Side-chain swaps in an antibody Fv designed against MecI

The target is the methicillin resistance regulatory protein MecI from Bacteroidota.

Target sequence: METLTKTEEKVMHILWHLKKGFVKDVLERMGEPQPPYNTISSLIRLLEKKGFVGHTAYGKTHEYHPLISKAAYRKFVFKNYLASYFEGSPEKVVSFMVKEQELSPEEIRKMLELLEKNDSAN

Starting Fv, with VH and VL each numbered sequentially: VH: QVQLVQSGAEVKKPGSSVKVSCKASGYDLDFYGIEWVRQAPGQGLEWMGIIFPGADYIDYNQRFKGRVTITADESTSTAYMELSSLRSEDTAVYYCARGLARYLGALDLWGQGTLVTVSS VL: DIVMTQTPLSLSVTPGQPASISCRSSQSLVYDKDNIYLHWYLQKPGQSPQLLIYEGSNRFSGVPDRFSGSGSGTDFTLKISRVEAEDVGVYYCMQRLSKPYTFGQGTKLEIK

Here is the predicted structure of the unmutated complex.
């Protein structure tokens, strides 16, 4: 799996929201000014080549759908970031966030409470 | 080691159902689809359907008219194909396979096959 | 449904000689200039199918360079430059453009 460019991510976020759509449906959500149709069509075909989307053929026109969920892509990106900057250790991420004051002891306690509650519900 | 391992051969009576399992090892089902292809004795290959568990995407060959149900359990890395209302024509080897979306759905990894025999 | 027609259905080849298998689809398998939704598989006796060629002409990892694929549109060819004993089996083309995805009837290759 490859990391996406900013434009590719924008298109994927639209398709994740739509669940399925034609190029015109993606264009309608790209904002103003809209990119040219052929620009987005070529980008979506590239996303298919990269394995992020599949298609259903309706004659000469394709409807596209994600083959990689937003959750799966987020997990991949986080895993790469973890490997590159934190030696593959989730513990080092938490330690960094505590040192940078992005997590407080109270927030850690709340997270532990939520985890214990979820374990009991299982 | 990357592999697909299927459940064993089954003998079924007409009108019953069969559920074949396909356990994926050595890779993450979140990123790949599992497809089902069958082969009647001495015959060619017939595509049955596909599931992408991570993407909540399932599609079927309409020839089976709702007789096929494909599911997956991500916690056990196992896909299932259930074929109901069995007929003698359903006697076949049933394969699961992994499709590579980046190779436009080429099936690069196949299970060993599960023989299902439907007889009176 | 897209119908895939293979010729010949059976081939008997002396070891070391070339072999050629044709696959014709009932409609074009090219969506744009670069995307060819055609793959080739080999099923050796008693085995599951294995991928040989993807997207018309690309050899899959581990496939010997004596195998080559060519063609576009509706006409595709698989060639084996020098047939070896291990090449025995049934060869299938498969279209991946439109559901249901379909295979050719198969071409059985034998050594004589």

All structures and binding effects described here are predicted by computation, and none is measured in the laboratory.

In round 1, VL Y37F likely disfavors complex formation relative to the starting design. VL Tyr37 hydrogen bonds to target Glu48 and rests against both that residue and His55. Phenylalanine keeps the ring but lacks the hydroxyl, and the variant cannot be placed reliably on the target. This suggests that the bond to the carboxylate helps anchor the Fv. The tyrosine stays.

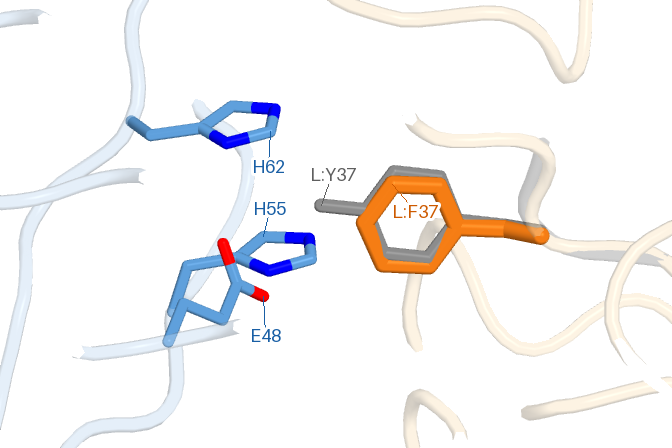
VL Y37F laid onto the earlier design's pose, with the old side chain gray, the new one orange and target Glu48, His55 and His62 blue. Only one of the repeated predictions is pictured each time, with dashes for its possible hydrogen bonds; the text counts only contacts that most of the models share.

In round 2, the VL D32E variant has a stronger predicted interaction with the target and becomes the best design so far. The aspartate forms a salt bridge with target Arg45, whereas the glutamate simply lies against it. Contacts appear elsewhere, between VL Asp34 and target Arg45, VL Asn35 and target Lys49, and VH Arg102 and target Lys50. The longer side chain may let neighboring residues settle more closely onto this basic helix.

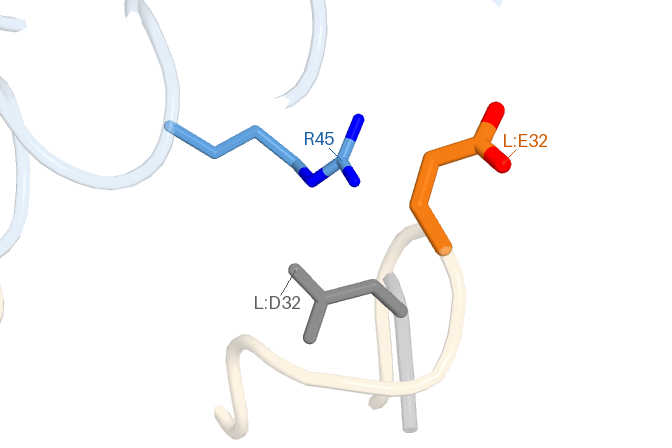
VL D32E beside target Arg45.

In round 3, modelled engagement of the target intensifies with VH F52Y, and the swap is kept. Both rings sit against target Leu67, and the added hydroxyl has no evident partner. Farther away, VL Tyr31 gains a hydrogen bond to the backbone of target Lys60, while contacts with target Lys49 and His62 are lost. These mixed changes do not readily explain the gain.

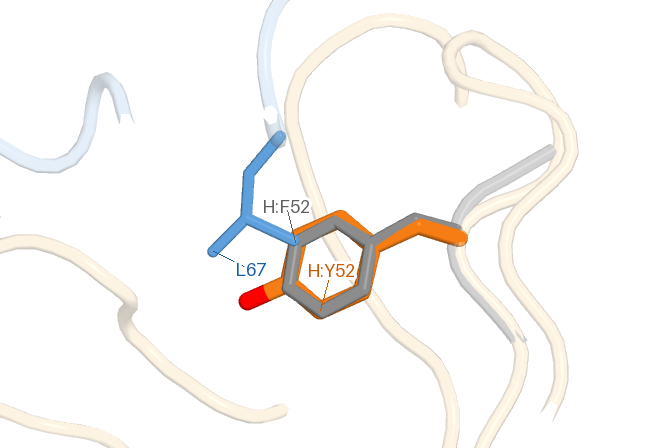
VH F52Y beside target Leu67.

Round 4 puts VL Y31W on the binder, and predicted binding is down against the best design so far. The tyrosine touches target Arg45 and His62 and bonds to the Lys60 backbone. Tryptophan spreads further, onto target Lys60 and Thr61, and bonds to His62 instead. Despite its broader contact, the larger ring may fit this surface less well, and it is not kept.

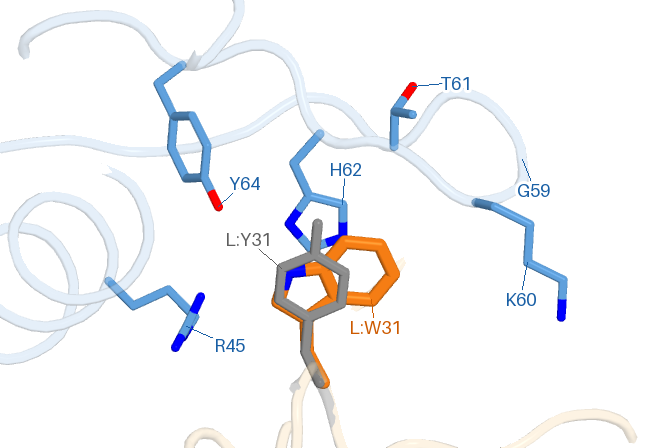
VL Y31W among target Arg45, Lys60, Thr61 and His62.

In round 5, VL N35Q likely disfavors complex formation by a wide margin and is set aside. The asparagine only grazes target Arg45, Glu48 and Lys49, while glutamine lies against Arg45 and hydrogen bonds to it. Although VH gains some contacts, both VH Leu104 and VL Tyr37 lose their packing against target Glu48, and VL Tyr31 loses its backbone bond. One extra methylene may be enough to shift the surrounding interface.

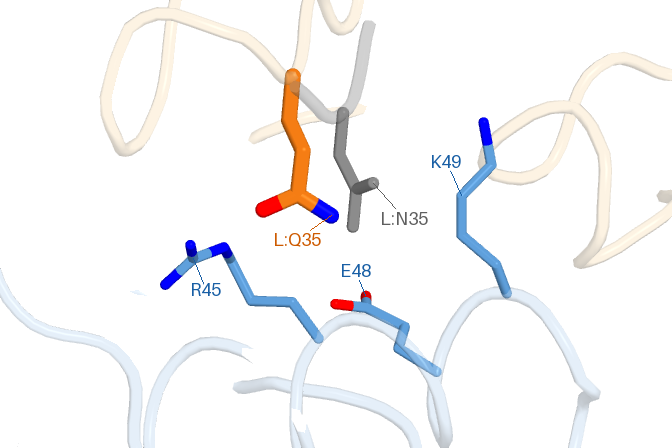
VL N35Q near target Arg45, Glu48 and Lys49.

In round 6, the variant combining VH Y57S and VL Y31R has a greatly weakened computed interaction, and neither swap is retained. It gives up one ring that lies on target His65 and another that meets target Arg45 and His62, and no dependable bound structure emerges. An arginine near target Arg45 and Lys60 could be repelled, but the two swaps cannot be judged separately.

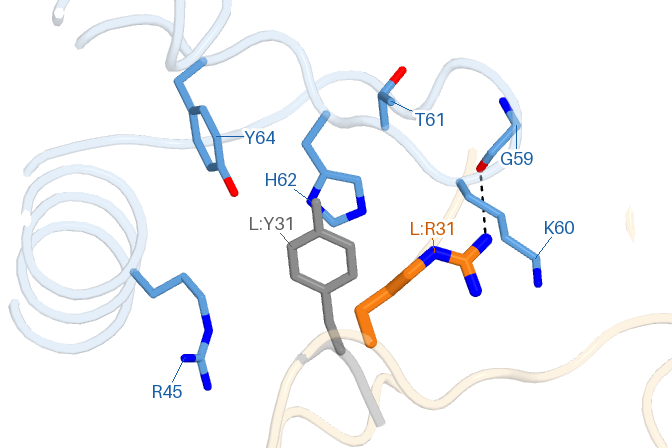
VL Y31R among target Arg45, Lys60, Thr61 and His62.

In round 7, predicted engagement by the VH R102S variant persists essentially unchanged. Serine gives up the arginine's salt bridge to target Glu2 but still touches Lys50, and VH Leu104 gains contact with target Lys49. The bridge therefore appears dispensable, at least with a small polar replacement. The best design so far keeps its arginine.

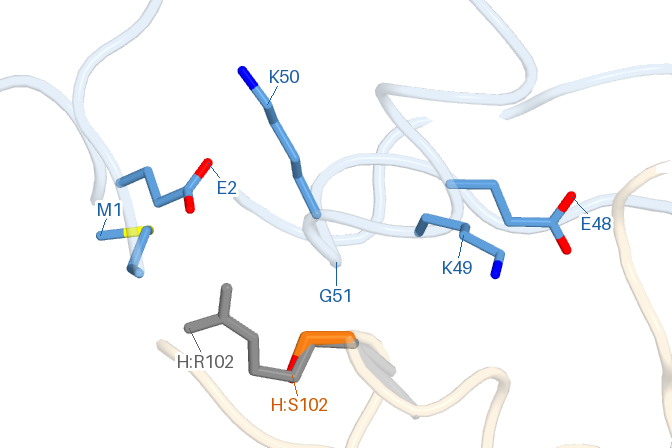
VH R102S near target Glu2, Lys49 and Lys50.

Round 8 introduces VL N35D, and computed binding falls below that of the best design so far. In place of the asparagine's glancing contacts, aspartate forms salt bridges with target Arg45 and Lys49. Other contacts rearrange: VH Leu104 moves from target Glu48 to Lys49, VH Ala101 leaves target Gly51, and VL Tyr31 loses its backbone bond. The complementary charge may cost more in overall fit than it returns locally, and the swap is dropped.

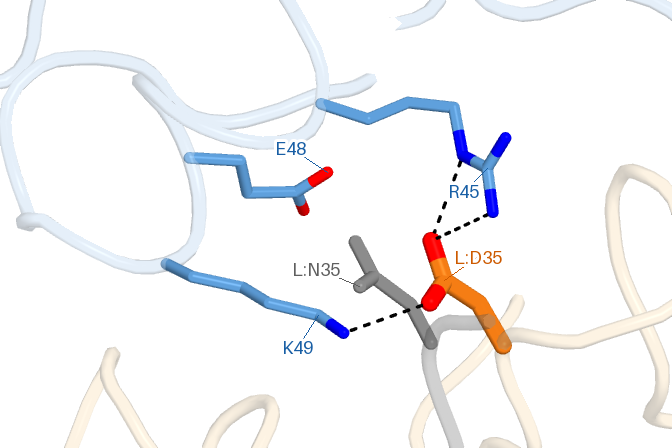
VL N35D near target Arg45, Glu48 and Lys49.

In round 9, VL D34E together with VL L97T likely leaves complex formation about the same. VL Glu34 preserves the aspartate's salt bridge to target Arg45. VL Thr97 preserves the hydrogen bond to target His55, which comes from the binder's backbone and so plausibly depends little on the side chain. Neither swap is carried forward.

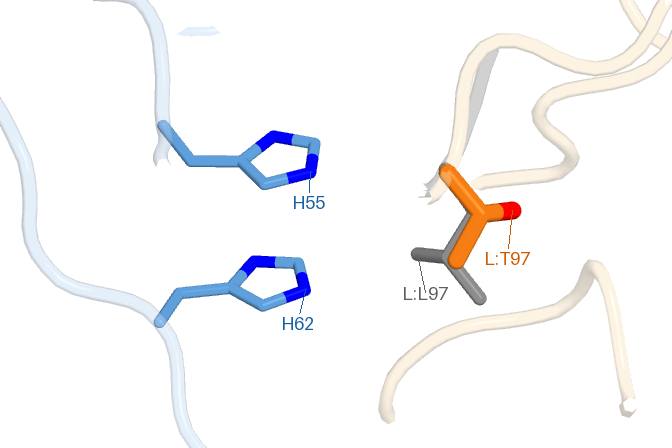
VL L97T beside target His55 and His62.

In round 10, the VH R102M variant has a weaker modelled interaction, and arginine again stays. Methionine retains contact with target Lys50 and loses the salt bridge to Glu2. Serine loses the same bridge without penalty, so that loss alone is an unlikely explanation. A long nonpolar chain may suit these charged surroundings poorly, and it also lacks the extra VH Leu104 contact seen with serine.

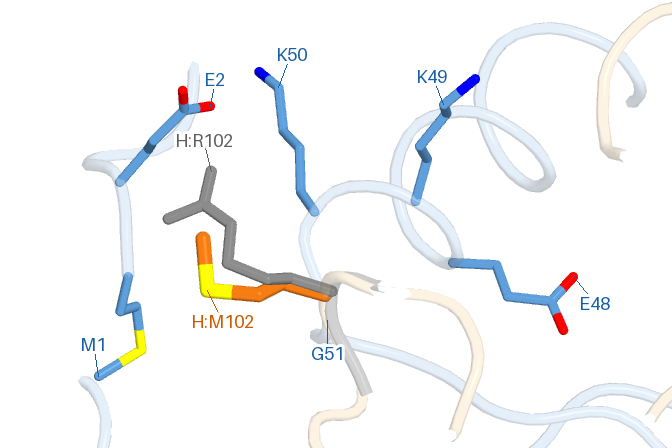
VH R102M near target Glu2, Lys49 and Lys50.

In round 11, predicted engagement by the VL Y31D variant wanes sharply, and the swap is discarded. It removes the ring that meets target Arg45 and His62, along with the bond to the Lys60 backbone, and leaves the binding geometry uncertain. Even beside basic target residues, a short carboxylate seems unable to replace the reach and flat surface of an aromatic side chain.

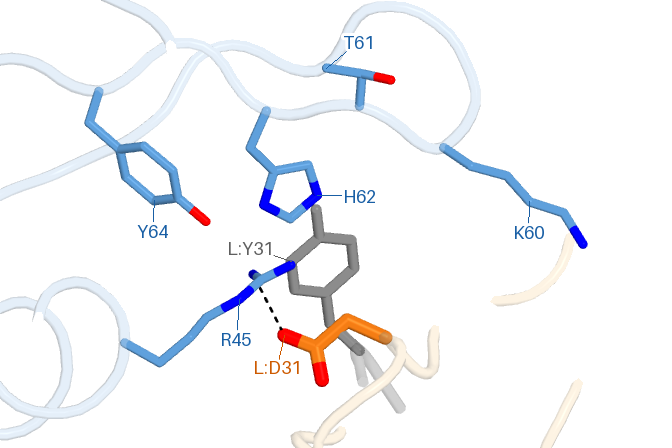
VL Y31D among target Arg45, Lys60, Thr61 and His62.

Round 12 places VH D30Y on the binder, and expected binding is far below that of the best design so far. The aspartate here only brushes target Ile68 and Lys75, whereas tyrosine hydrogen bonds to Ser69 and rests on Ala72. However, VH Asp28 loses its salt bridge to target Lys75, and VH Phe31 loses contact with target Ile68. The bulky ring probably makes its contacts at its neighbors' expense, and the aspartate remains.

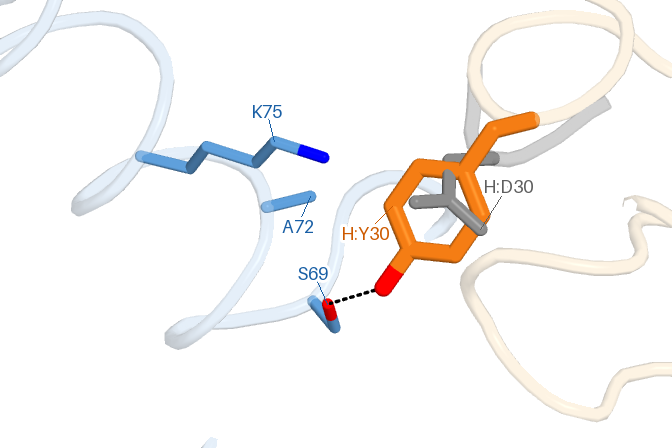
VH D30Y near target Ser69, Ala72 and Lys75.

In round 13, VH F31Y combined with VL Y31H likely favors complex formation, and both are carried forward. VH Tyr31 keeps the phenylalanine's contacts with target Met1, Ile68 and Ala72, extends to Lys75 and Phe76, and hydrogen bonds to the Ala72 backbone. VL His31 still meets target Arg45 and His62 but lacks the bond to Lys60. The new VH contacts may help, and histidine preserves a compact ring in VL, but the gain can be assigned only to the pair.

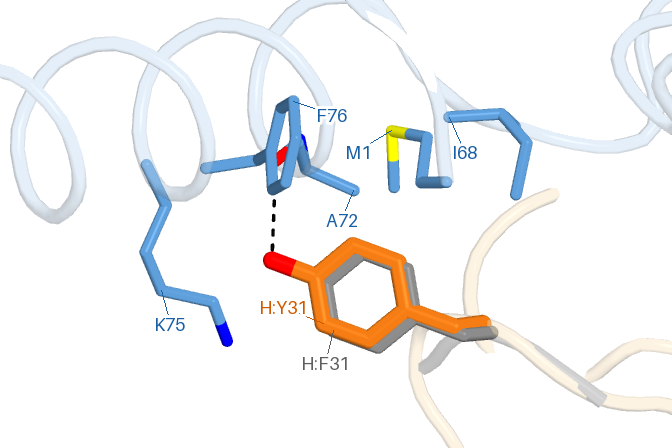
VH F31Y among target Met1, Ile68, Ala72, Lys75 and Phe76.

In round 14, the VL Y37D variant has a much weaker predicted interaction and is not kept. The tyrosine bonds to target Glu48 and lies against Glu48, His55 and His62, while the aspartate variant yields no trustworthy placement. Removing the ring and bringing a negative charge toward a glutamate are both plausible costs. Together with the phenylalanine result, this points to a need for a hydroxyl held at the end of a ring.

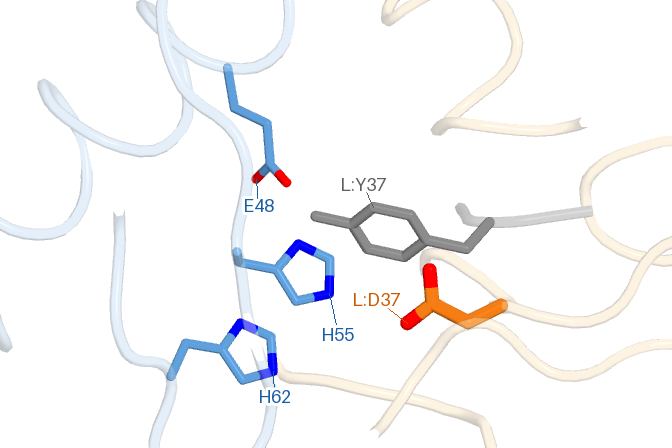
VL Y37D near target Glu48, His55 and His62.

In round 15, computed engagement intensifies with VH Y103G and VL H31Y, giving a new best design so far. VH Tyr103 has no stable contact with the target, and glycine only skims target Lys49. The restored VL Tyr31 keeps the contacts with target Arg45 and His62 and adds a bond to the His62 backbone. VH Ala101 trades its packing against target Gly51 for a hydrogen bond between their backbones, and VH Leu104 reaches target Lys49. Glycine may free the VH loop to settle, although its contribution is not separated from the tyrosine's.

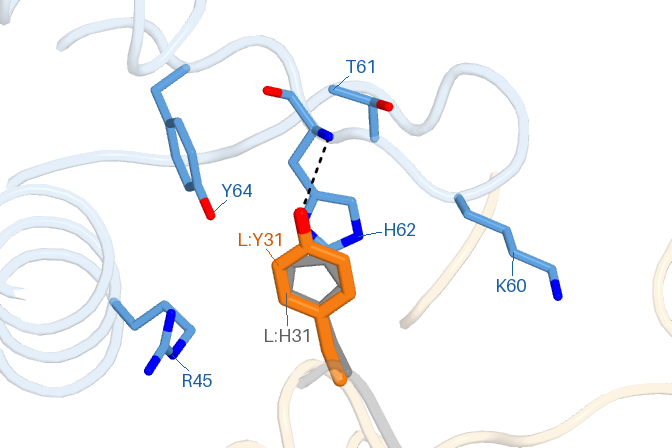
VL H31Y among target Arg45, Lys60, Thr61 and His62.

Round 16 brings VL D34W and VL N35Y, and predicted binding is far down against the best design so far. Tryptophan forfeits the aspartate's salt bridge to target Arg45 and finds no lasting partner. Tyrosine touches target Arg45 but loses the asparagine's bond to that residue's backbone and its contact with Lys49. Two large rings seem a poor exchange for short polar groups along this charged helix, and both are dropped.

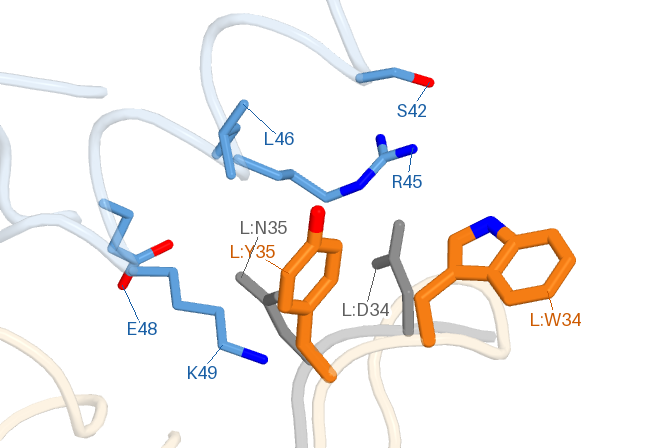
VL N35Y and VL D34W near target Ser42, Arg45, Leu46, Glu48 and Lys49.

In round 17, VL N35W with VL K99N likely disfavors complex formation strongly, and the pair is rejected. Tryptophan keeps the bond to the target Arg45 backbone but leans on Arg45 instead of Lys49. VL Asn99 loses the lysine's faint contact with target His55 and Thr56. Meanwhile, VL Tyr31 loses its backbone bond, VL Asp34 its packing against target Arg45, and VH Tyr31 its contact with target Lys75. Crowding at VL position 35 would agree with the glutamine result, though the second swap may contribute.

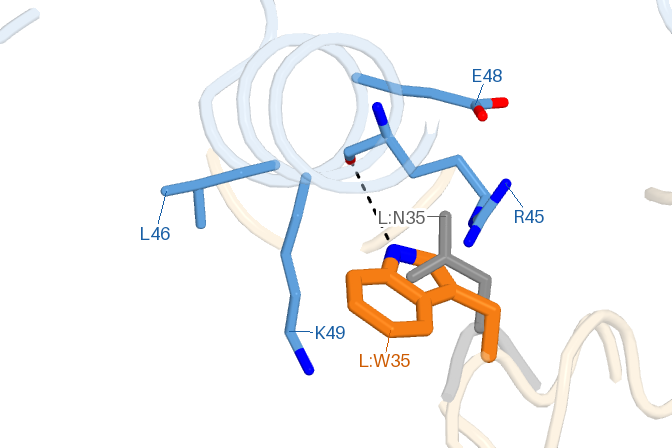
VL N35W near target Arg45, Leu46, Glu48 and Lys49.

The best design overall is that of round 15, which differs from the start by VH F31Y, VH F52Y, VH Y103G and VL D32E. Its predicted binding is far better than that of the starting design, and its interface is modelled with moderate confidence.

Final Fv: VH: QVQLVQSGAEVKKPGSSVKVSCKASGYDLDYYGIEWVRQAPGQGLEWMGIIYPGADYIDYNQRFKGRVTITADESTSTAYMELSSLRSEDTAVYYCARGLARGLGALDLWGQGTLVTVSS VL: DIVMTQTPLSLSVTPGQPASISCRSSQSLVYEKDNIYLHWYLQKPGQSPQLLIYEGSNRFSGVPDRFSGSGSGTDFTLKISRVEAEDVGVYYCMQRLSKPYTFGQGTKLEIK

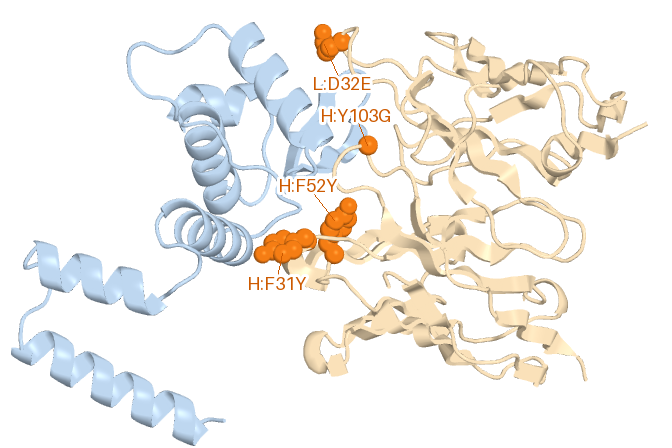
The whole final complex, with the target pale blue, the binder pale orange and the side chains that differ from the start shown as orange spheres.

Around target Arg45, Glu48, Lys49 and His62, the predictions favor aromatic anchors flanked by acidic and small polar residues. They prefer tyrosine at VL 37 to bond with target Glu48, and a single ring at VL 31, with tyrosine in the best design. Facing target Arg45, they favor glutamate at VL 32, an acid at VL 34 and asparagine at VL 35. VL Glu55, which is never varied, pairs with target Lys49, and VL 97 contributes through its backbone.

Along target Leu67 to Lys75, the predictions favor tyrosine at VH 52 and aspartate at VH 30, which joins VH Asp28 in pairing with target Lys75. Tyrosine at VH 31 and glycine at VH 103 are each supported only as part of a pair, while VH 102 accepts arginine or serine. The predictions argue against methionine at VH 102, tyrosine at VH 30, tryptophan at VL 31, anything larger than asparagine at VL 35, and aspartate at VL 31, 35 or 37. Across the series, they tend to favor preserving the fit of neighboring residues over adding a local hydrogen bond or salt bridge.